Mutating an antibody Fv against MJ0206

A loop glutamate, with a lysine on one side and an aspartate on the other, is the most distinctive residue of this site on MJ0206, an uncharacterized protein from Methanocaldococcus jannaschii.

The target sequence was: MEFIIKAKGHKNVSATHKTTLEITKEDYLTPTGHCIIGIDADKSMTDFSEEFKEKLRNAKKIIVEIEVEGIKDTIIGEGHKDLILNHPTDMVIRKSNYICPRTLMINANKSAKDINREIVKKLKEGKELIFKIIV

The starting Fv was: VH: EVQLVQSGAEVKKPGSSVKVSCKASGGIFKDYAISWVRQAPGQGLEWMGVIFPIVDTADYAQKFQGRVTITADESTSTAYMELSSLRSEDTAVYYCARGEPYSPSVIILYWGQGTLVTVSS VL: NFMLTQPHSVSESPGKTVTISCTRSSGDIGRSGVQWYQQRPGSAPTTVIYRHTDRPSGVPDRFSGSIDSSSNSASLTISGLKTEDEADYYCQSRARGSSVQVFGGGTKLTVL

This is the structural model for those sequences.
Amino acid sequence: MEFIIKAKGHKNVSATHKTTLEITKEDYLTPTGHCIIGIDADKSMTDFSEEFKEKLRNAKKIIVEIEVEGIKDTIIGEGHKDLILNHPTDMVIRKSNYICPRTLMINANKSAKDINREIVKKLKEGKELIFKIIV
Amino acid sequence: EVQLVQSGAEVKKPGSSVKVSCKASGGIFKDYAISWVRQAPGQGLEWMGVIFPIVDTADYAQKFQGRVTITADESTSTAYMELSSLRSEDTAVYYCARGEPYSPSVIILYWGQGTLVTVSS
Amino acid sequence: NFMLTQPHSVSESPGKTVTISCTRSSGDIGRSGVQWYQQRPGSAPTTVIYRHTDRPSGVPDRFSGSIDSSSNSASLTISGLKTEDEADYYCQSRARGSSVQVFGGGTKLTVL
Repeated sequence: MEFIIKAKGHKNVSATHKTTLEITKEDYLTPTGHCIIGIDADKSMTDFSEEFKEKLRNAKKIIVEIEVEGIKDTIIGEGHKDLILNHPTDMVIRKSNYICPRTLMINANKSAKDINREIVKKLKEGKELIFKIIV
Repeated sequence: EVQLVQSGAEVKKPGSSVKVSCKASGGIFKDYAISWVRQAPGQGLEWMGVIFPIVDTADYAQKFQGRVTITADESTSTAYMELSSLRSEDTAVYYCARGEPYSPSVIILYWGQGTLVTVSS
Repeated sequence: NFMLTQPHSVSESPGKTVTISCTRSSGDIGRSGVQWYQQRPGSAPTTVIYRHTDRPSGVPDRFSGSIDSSSNSASLTISGLKTEDEADYYCQSRARGSSVQVFGGGTKLTVL
């Protein structure tokens, strides 16, 4: 089962945060948003079906594929039964096991700093980001 | 723990300037935006501007453009707000405020104690 | 740019629930995060909600935030009202595509 979110980059994308990676429906990114790789997302976790939320909570493996102009990167992490999955605008991939309303998945193998730097370069140019969640 | 400690109250004459300091503790100073908000007696909160120390860039509310300068000194973890050409209507409590590190946008989680600036002849 | 409109005052009895509205005059409220601040008399403001729905550490879960796209509004809901909740409450959001911030006019909450 998969869920696709479209977002875009911004000139302030740095993708330097060591432990998290985030996308948001917000329409601006400040210089301090080190974990955010995409803004203007067309969907949020409130658009997940209850079936999809249940699959995420029970998943031993969640895959996120990031694509910008044909260049792909893959993030692998875990679900958890306590995932809330209801934040109206934001979702976050965490290397840690911390859970809050924004948490999409935990124990991820990559954060913002680990994403292919060619993707980051294109995101700084404002290019479209495809964020695909596969469970 | 996070603390924002502001300089003490000031009494100023019309036409002069005031510079309020805000020393931030807790975390890495350049990872935060520092906002300045004022409140005139009996009035609501009014945003003045913000500084992003990581890029040494400030943004200002249009109302204060040309009269306010917001700066930061990373070596002392201190932000400054200077308001010039003071008028009686600039009498207010001036607050600095800070978000969490790594926030996607400018948010305010921690407030300084406030600095009363009184402008009178 | 835009305005955030709040009721001037609301009142309710201890133990009850109150909702304070914050209506955005232009631009989609879902595209600029909404914060809520509590200010007790004689004190600095404190943040009770940020990013629409998140609570800072130490804020009780009887404080909740929400947004409604159809009315272009945000709401602060306080359940189980206590006399210590008597304060002024301000919403705040960001101008579209910029770092410029706007506060609502504030709502005085009286707990009778």

Every structure and binding effect here was computed, and none was measured. H: and L: mark the binder's heavy and light chains, and residues without a prefix belong to the target. Numbering runs sequentially along each chain. Each round mutated the best design so far, called the reference, and was judged against it.

At the start, the heavy chain lay against T30, P31, H17, H34 and I36. Light-chain CDR-L1 and CDR-L3 met the loop from K25 to Y28, while CDR-L2 covered H87 to T89 and formed salt bridges with E22, D90 and R102.

Round 1 tried H:I54L/H:Y102H, which seemed not to matter for predicted binding. The leucine in CDR-H2 only grazed P31, where isoleucine had packed, while the histidine in CDR-H3 lay against H17 and H34 as tyrosine had. Backbone hydrogen bonds to T30 and T32 appeared nearby, perhaps offsetting the looser packing. The start remained the reference.

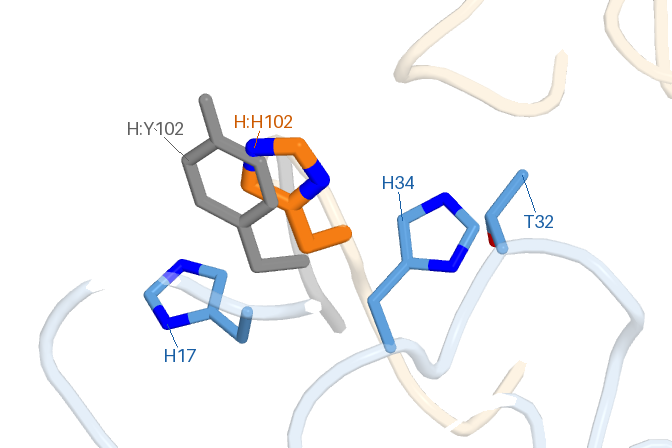
H:Y102H beside H17, T32 and H34, with the old side chain gray, the new one orange and target residues blue. Dashes in these pictures mark polar contacts in a single prediction; some don't hold up in repeat predictions, and the text doesn't count them.

In round 2, the sequence containing L:T53W/L:R94V was predicted to bind far more loosely. L:T53 had rested on P88, and L:R94, in CDR-L3, had bridged E26 and D27 while lying against Y28. The variant could not be placed reliably on the target, so its contacts were unknown. Losing two salt bridges was a plausible cause, but the bulky tryptophan might also have contributed.

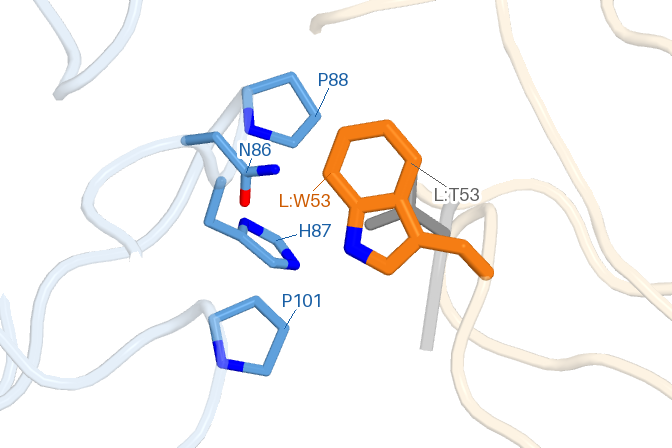
L:T53W with target residues N86, H87, P88 and P101.

In the modelled complex of round 3, L:R94I bound far less favorably than the reference. Isoleucine made no lasting contact, giving up both salt bridges and the Y28 packing, and L:R31 also lost its packing on K25 and D27. E26 found other partners in H:S105 and L:R51, but these apparently could not replace a long, positive side chain spanning both acids.

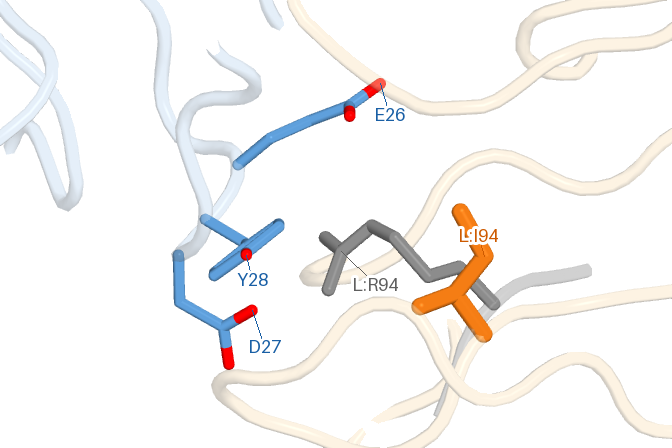
L:R94I with target residues E26, D27 and Y28.

Given H:S105H/L:R94K in round 4, computed binding dropped steeply. The CDR-H3 histidine reached further than serine, touching T24 and hydrogen bonding to E26. Lysine kept the D27 salt bridge but lost E26 and Y28. Its single amino group may have been a poor substitute for arginine's broad guanidinium, although this pair did not separate the two effects.

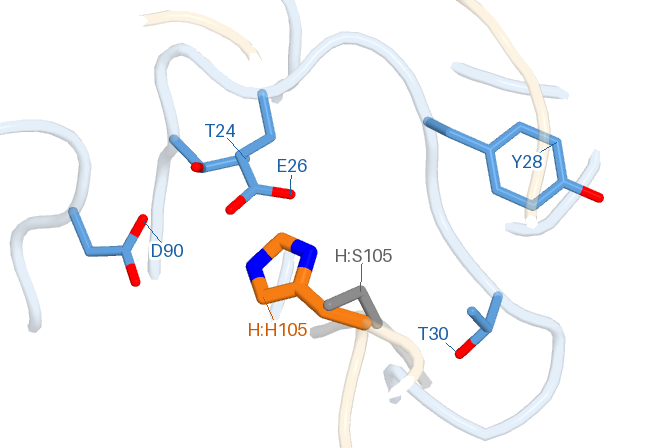
H:S105H with target residues T24, E26, Y28, T30 and D90.

Round 5 evaluated H:Y102F/L:S99P, and the result was predicted to be about as tight a binder as the reference. Phenylalanine held H17 and H34 without the hydroxyl. The CDR-L3 proline settled against Y28, which serine had only brushed, while H:I54 slipped off P31. Neither mutation was kept.

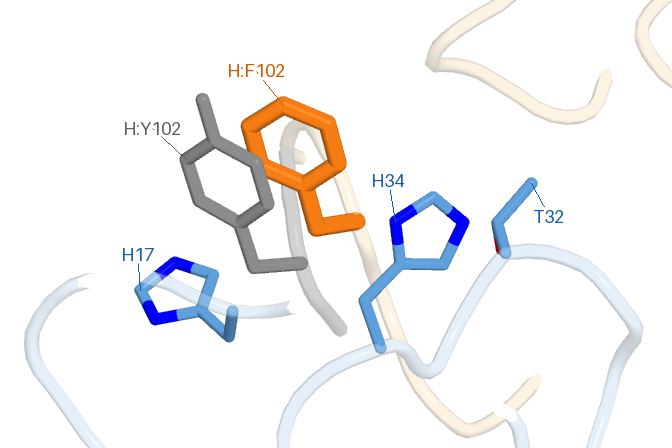
H:Y102F with target residues H17, T32 and H34.

The H:P104K/L:H52F variant of round 6 engaged the target less strongly in the model. H:P104 had rested on I36, and lysine kept that contact while adding salt bridges to E22, E26 and D90. The CDR-L2 phenylalanine covered P88 and T89 as histidine had. However, the lysine sat near the positive R102, and the L:G33 backbone bond to E26 disappeared. Repulsion, the cost of stripping water from charges, or loss of proline's rigidity could have outweighed the new bridges.

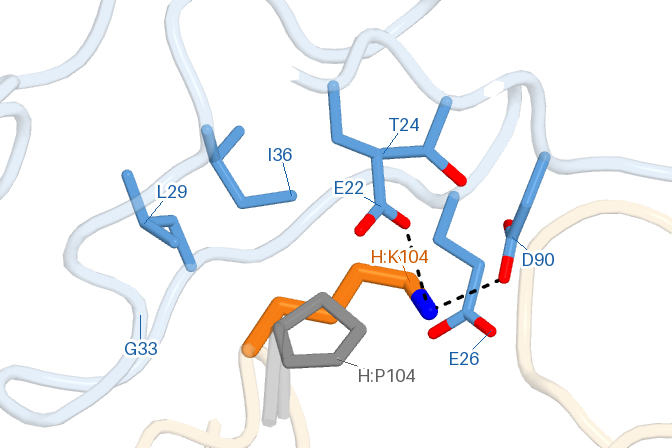
H:P104K with target residues including E22, E26, I36 and D90.

Round 7 brought H:Y32H/L:S32R, which appeared to hurt predicted binding. The CDR-H1 position hardly reached T32 with either ring. The CDR-L1 arginine gained a salt bridge to D27, which serine had only skimmed, but its neighbor L:R31 lost its hold on K25. Adjacent arginines may have unsettled that loop.

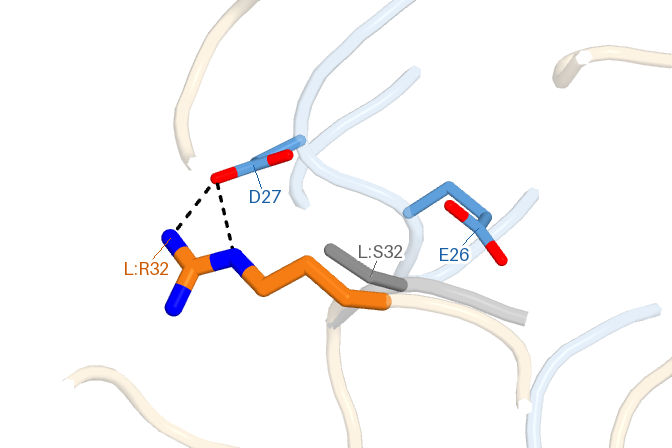
L:S32R with target residues E26 and D27.

In round 8, the sequence containing H:Y102E/L:R31K was expected to bind more loosely. Glutamate stayed against H17 and H34 and hydrogen bonded to the latter, but put a charge where an aromatic ring had been. In CDR-L1, lysine exchanged arginine's hydrogen bonds to the K25 and A41 backbones for a D40 salt bridge. This round alone could not assign the loss to either.

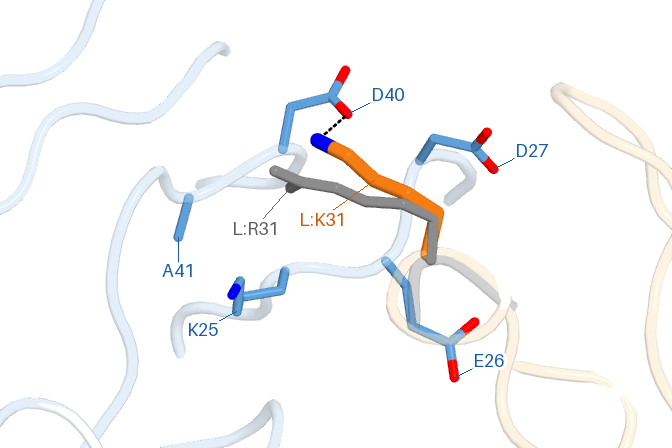
L:R31K with target residues K25, E26, D27, D40 and A41.

As modelled in round 9, H:F52Y probably bound less favorably than the reference. Both rings sat on T30 and P31 from CDR-H2, and H:I54 gained a contact with H34. The contacts did not explain the likely loss.

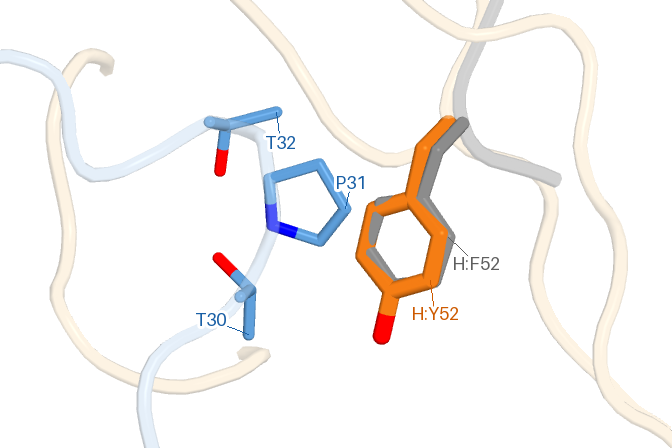
H:F52Y with target residues T30, P31 and T32.

With L:R31K alone in round 10, predicted binding stayed level and the reference stood. Lysine again kept D27 and traded the bonds to K25 and A41 for D40, while H:Y102 shifted from the two histidines to C35. Since this mutation was tolerated by itself, H:Y102E became the likelier cause of the loss in round 8.

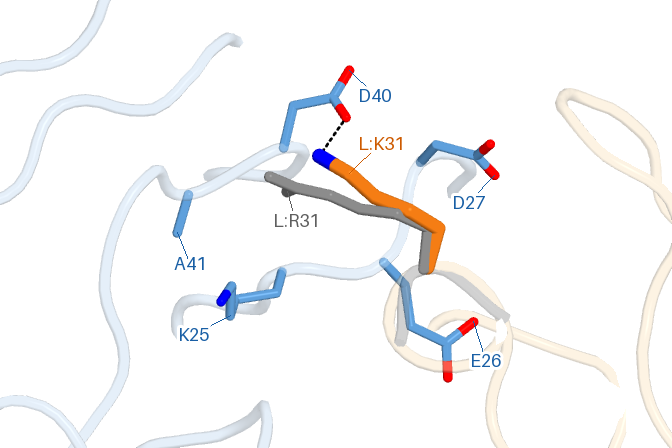
L:R31K beside K25, E26, D27, D40 and A41 of the target.

Round 11 tested L:G30E, and the result was a tighter predicted binder. Glycine at this CDR-L1 position had scarcely reached K25 and T89, whereas glutamate formed a salt bridge with K25. That lysine had previously sat close to the like charge of L:R31, so an acidic partner plausibly suited it better. This variant became the reference.

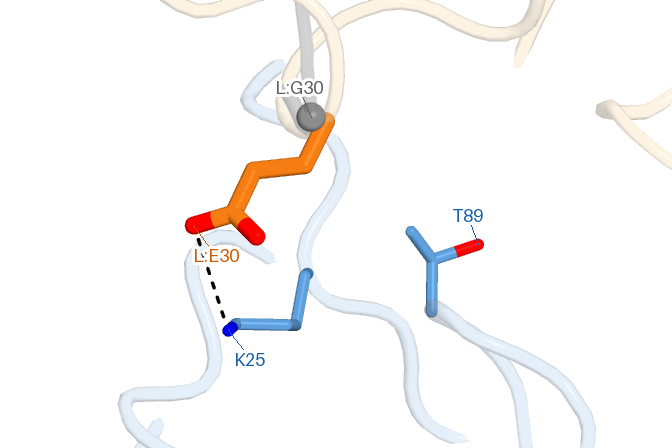
L:G30E with target residues K25 and T89.

The H:Y102F variant of round 12 was computed to engage the target about as strongly as the new reference, and was not kept. Packing on H17 and H34 persisted, a backbone hydrogen bond with T32 went, and H:P104 gained one to T30. The hydroxyl looked dispensable.

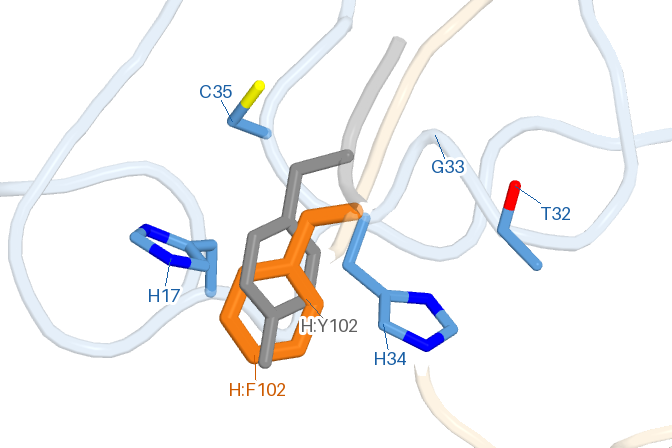
H:Y102F with target residues H17, T32, G33, H34 and C35.

Round 13 applied L:R31K next to L:E30, and it seemed to make no difference to predicted binding. In this reference the arginine already bridged to D40. Lysine preserved that bridge and the D27 contacts, so the lost bonds to K25 and A41 apparently counted for little. Arginine stayed.

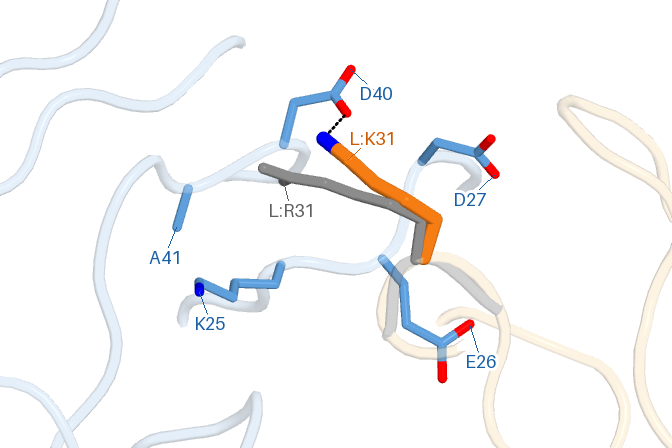
L:R31K near target residues K25, E26, D27, D40 and A41.

In round 14, the sequence containing H:A33S bound with essentially unchanged predicted tightness. Alanine and serine alike sat at the fringe in CDR-H1, just brushing T32, and the added hydroxyl found no target partner. The reference was unchanged.

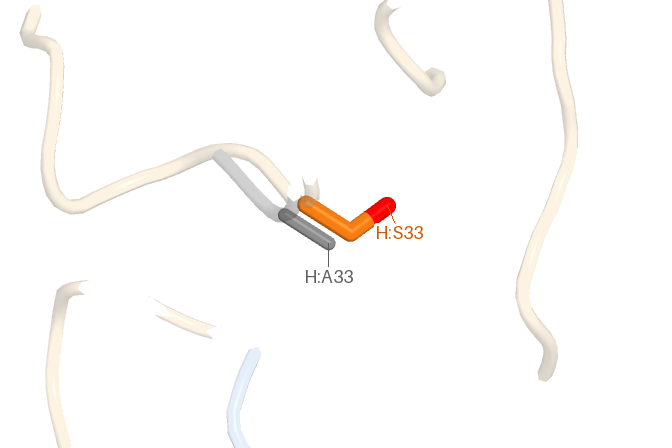
H:A33S, with no target residue near enough to draw.

In the complex modelled for round 15, L:R94K bound less favorably than the reference. Lysine retained D27 and Y28 but lost the E26 salt bridge, and the L:R31 bridge to D40 went too. Tested alone, the mutation suggested that positive charge was not enough here and that arginine's ability to span both acids mattered.

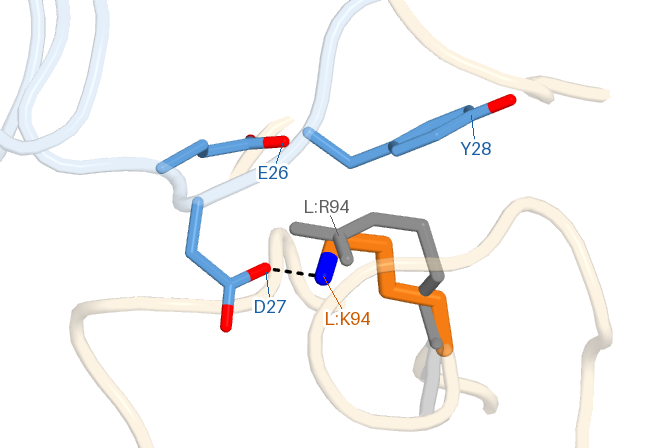
L:R94K with target residues E26, D27 and Y28.

Given H:S105G/L:R31K in round 16, computed binding held steady. Glycine, like serine, made only glancing contact with E26 and T30, and lysine again kept D27 and D40. Neither mutation was carried forward.

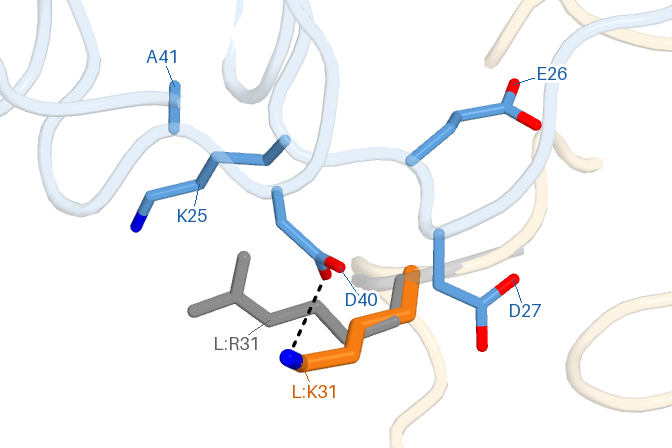
L:R31K shown with K25, E26, D27, D40 and A41 of the target.

Round 17 evaluated L:T53I/L:S99A, which gave a binder predicted to be tighter than the reference. In CDR-L2, threonine had hydrogen bonded to H87 and touched P88. Isoleucine gave up the bond but packed across H87, P88 and P101, while the CDR-L3 alanine largely withdrew from Y28. A larger nonpolar side chain against two prolines was the more obvious explanation, though it was not tested alone. Both mutations joined L:G30E in the reference.

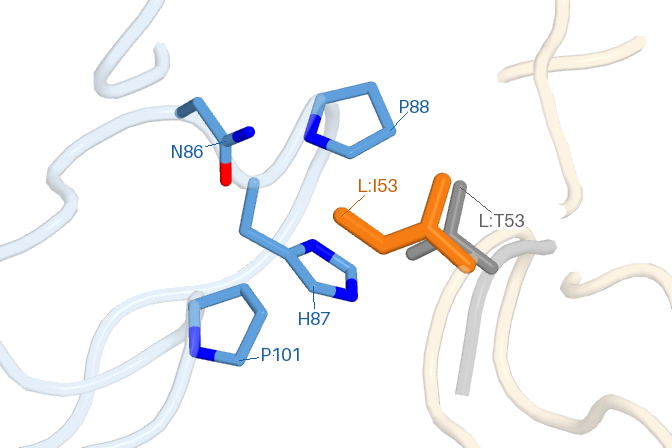
L:T53I with target residues N86, H87, P88 and P101.

The L:G33H/L:R96N variant of round 18 engaged the target slightly more strongly in the model. The CDR-L1 histidine kept glycine's backbone bond to E26, lay against E26 and D90, and hydrogen bonded to D90. The CDR-L3 asparagine bonded to D27, which arginine had hardly reached. L:S32 also gained a backbone bond to E26, while L:R31 lost those to K25 and A41. Extra donors for the acids may explain the small gain, and both mutations entered the reference.

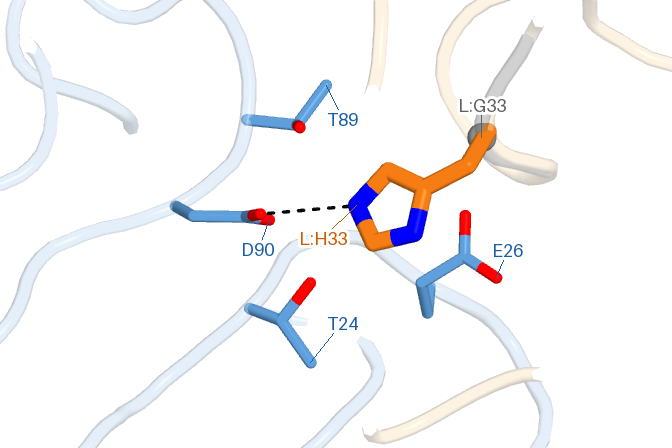
L:G33H with target residues T24, E26, T89 and D90.

Round 19 tried H:K30H, which had no evident effect on predicted binding. Either residue only skimmed T32 from CDR-H1. Contacts shifted elsewhere, with H:D31 gaining a bond to H34 and L:N96 losing its bond to D27, and the mutation was not kept.

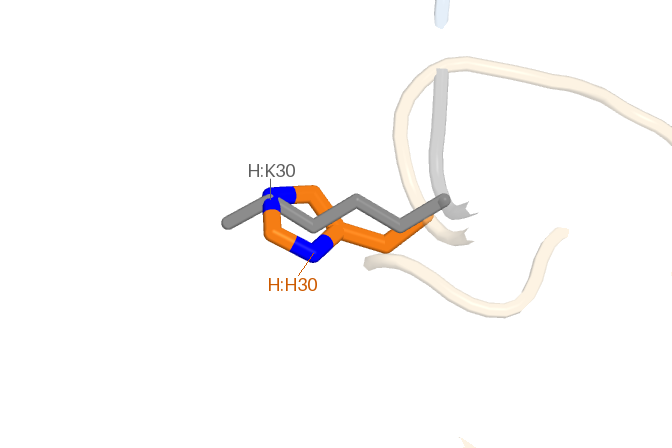
H:K30H, with no target residue within drawing range.

The best design overall was that of round 18, carrying L:G30E/L:G33H/L:T53I/L:R96N/L:S99A with an unchanged heavy chain. It was predicted to bind far better than the start, with a confidently modelled interface.

Its sequence was: VH: EVQLVQSGAEVKKPGSSVKVSCKASGGIFKDYAISWVRQAPGQGLEWMGVIFPIVDTADYAQKFQGRVTITADESTSTAYMELSSLRSEDTAVYYCARGEPYSPSVIILYWGQGTLVTVSS VL: NFMLTQPHSVSESPGKTVTISCTRSSGDIERSHVQWYQQRPGSAPTTVIYRHIDRPSGVPDRFSGSIDSSSNSASLTISGLKTEDEADYYCQSRANGSAVQVFGGGTKLTVL

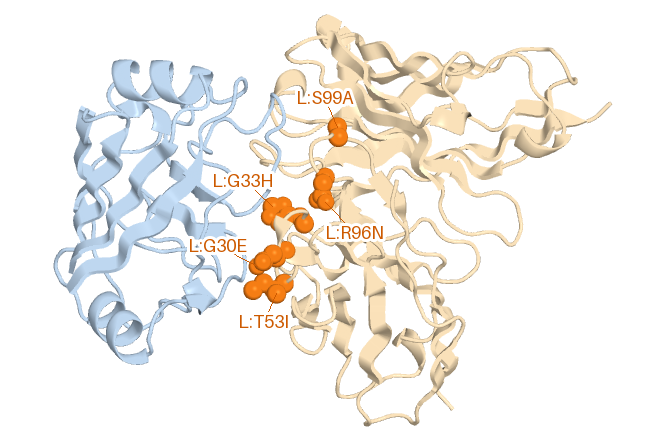
The whole final complex, with the target pale blue, the binder pale orange and side chains that differ from the start as orange spheres.

For this target, the predictions most clearly favored arginine at L:94, spanning E26 and D27 and resting on Y28. Every variant that replaced it fared worse, even with lysine. They also favored glutamate at L:30 opposite K25. Isoleucine at L:53 against P88 and P101 was favored together with alanine at L:99, and histidine at L:33 with asparagine at L:96 added a little as a pair, offering hydrogen bonds to D90 and D27.

Elsewhere, the models accepted arginine or lysine at L:31 and tyrosine, phenylalanine or histidine at H:102, and probably preferred phenylalanine to tyrosine at H:52. L:R51, L:D54 and H:E100 supplied salt bridges in the final interface but were never varied. On the evidence of paired mutations, the predictions argued against glutamate at H:102, lysine at H:104 and arginine at L:32. Acidic as the site was, variants that added positive residues to make more salt bridges were predicted to bind worse, so they favored complementing the target's charges while leaving the existing grip on E26 and D27 intact.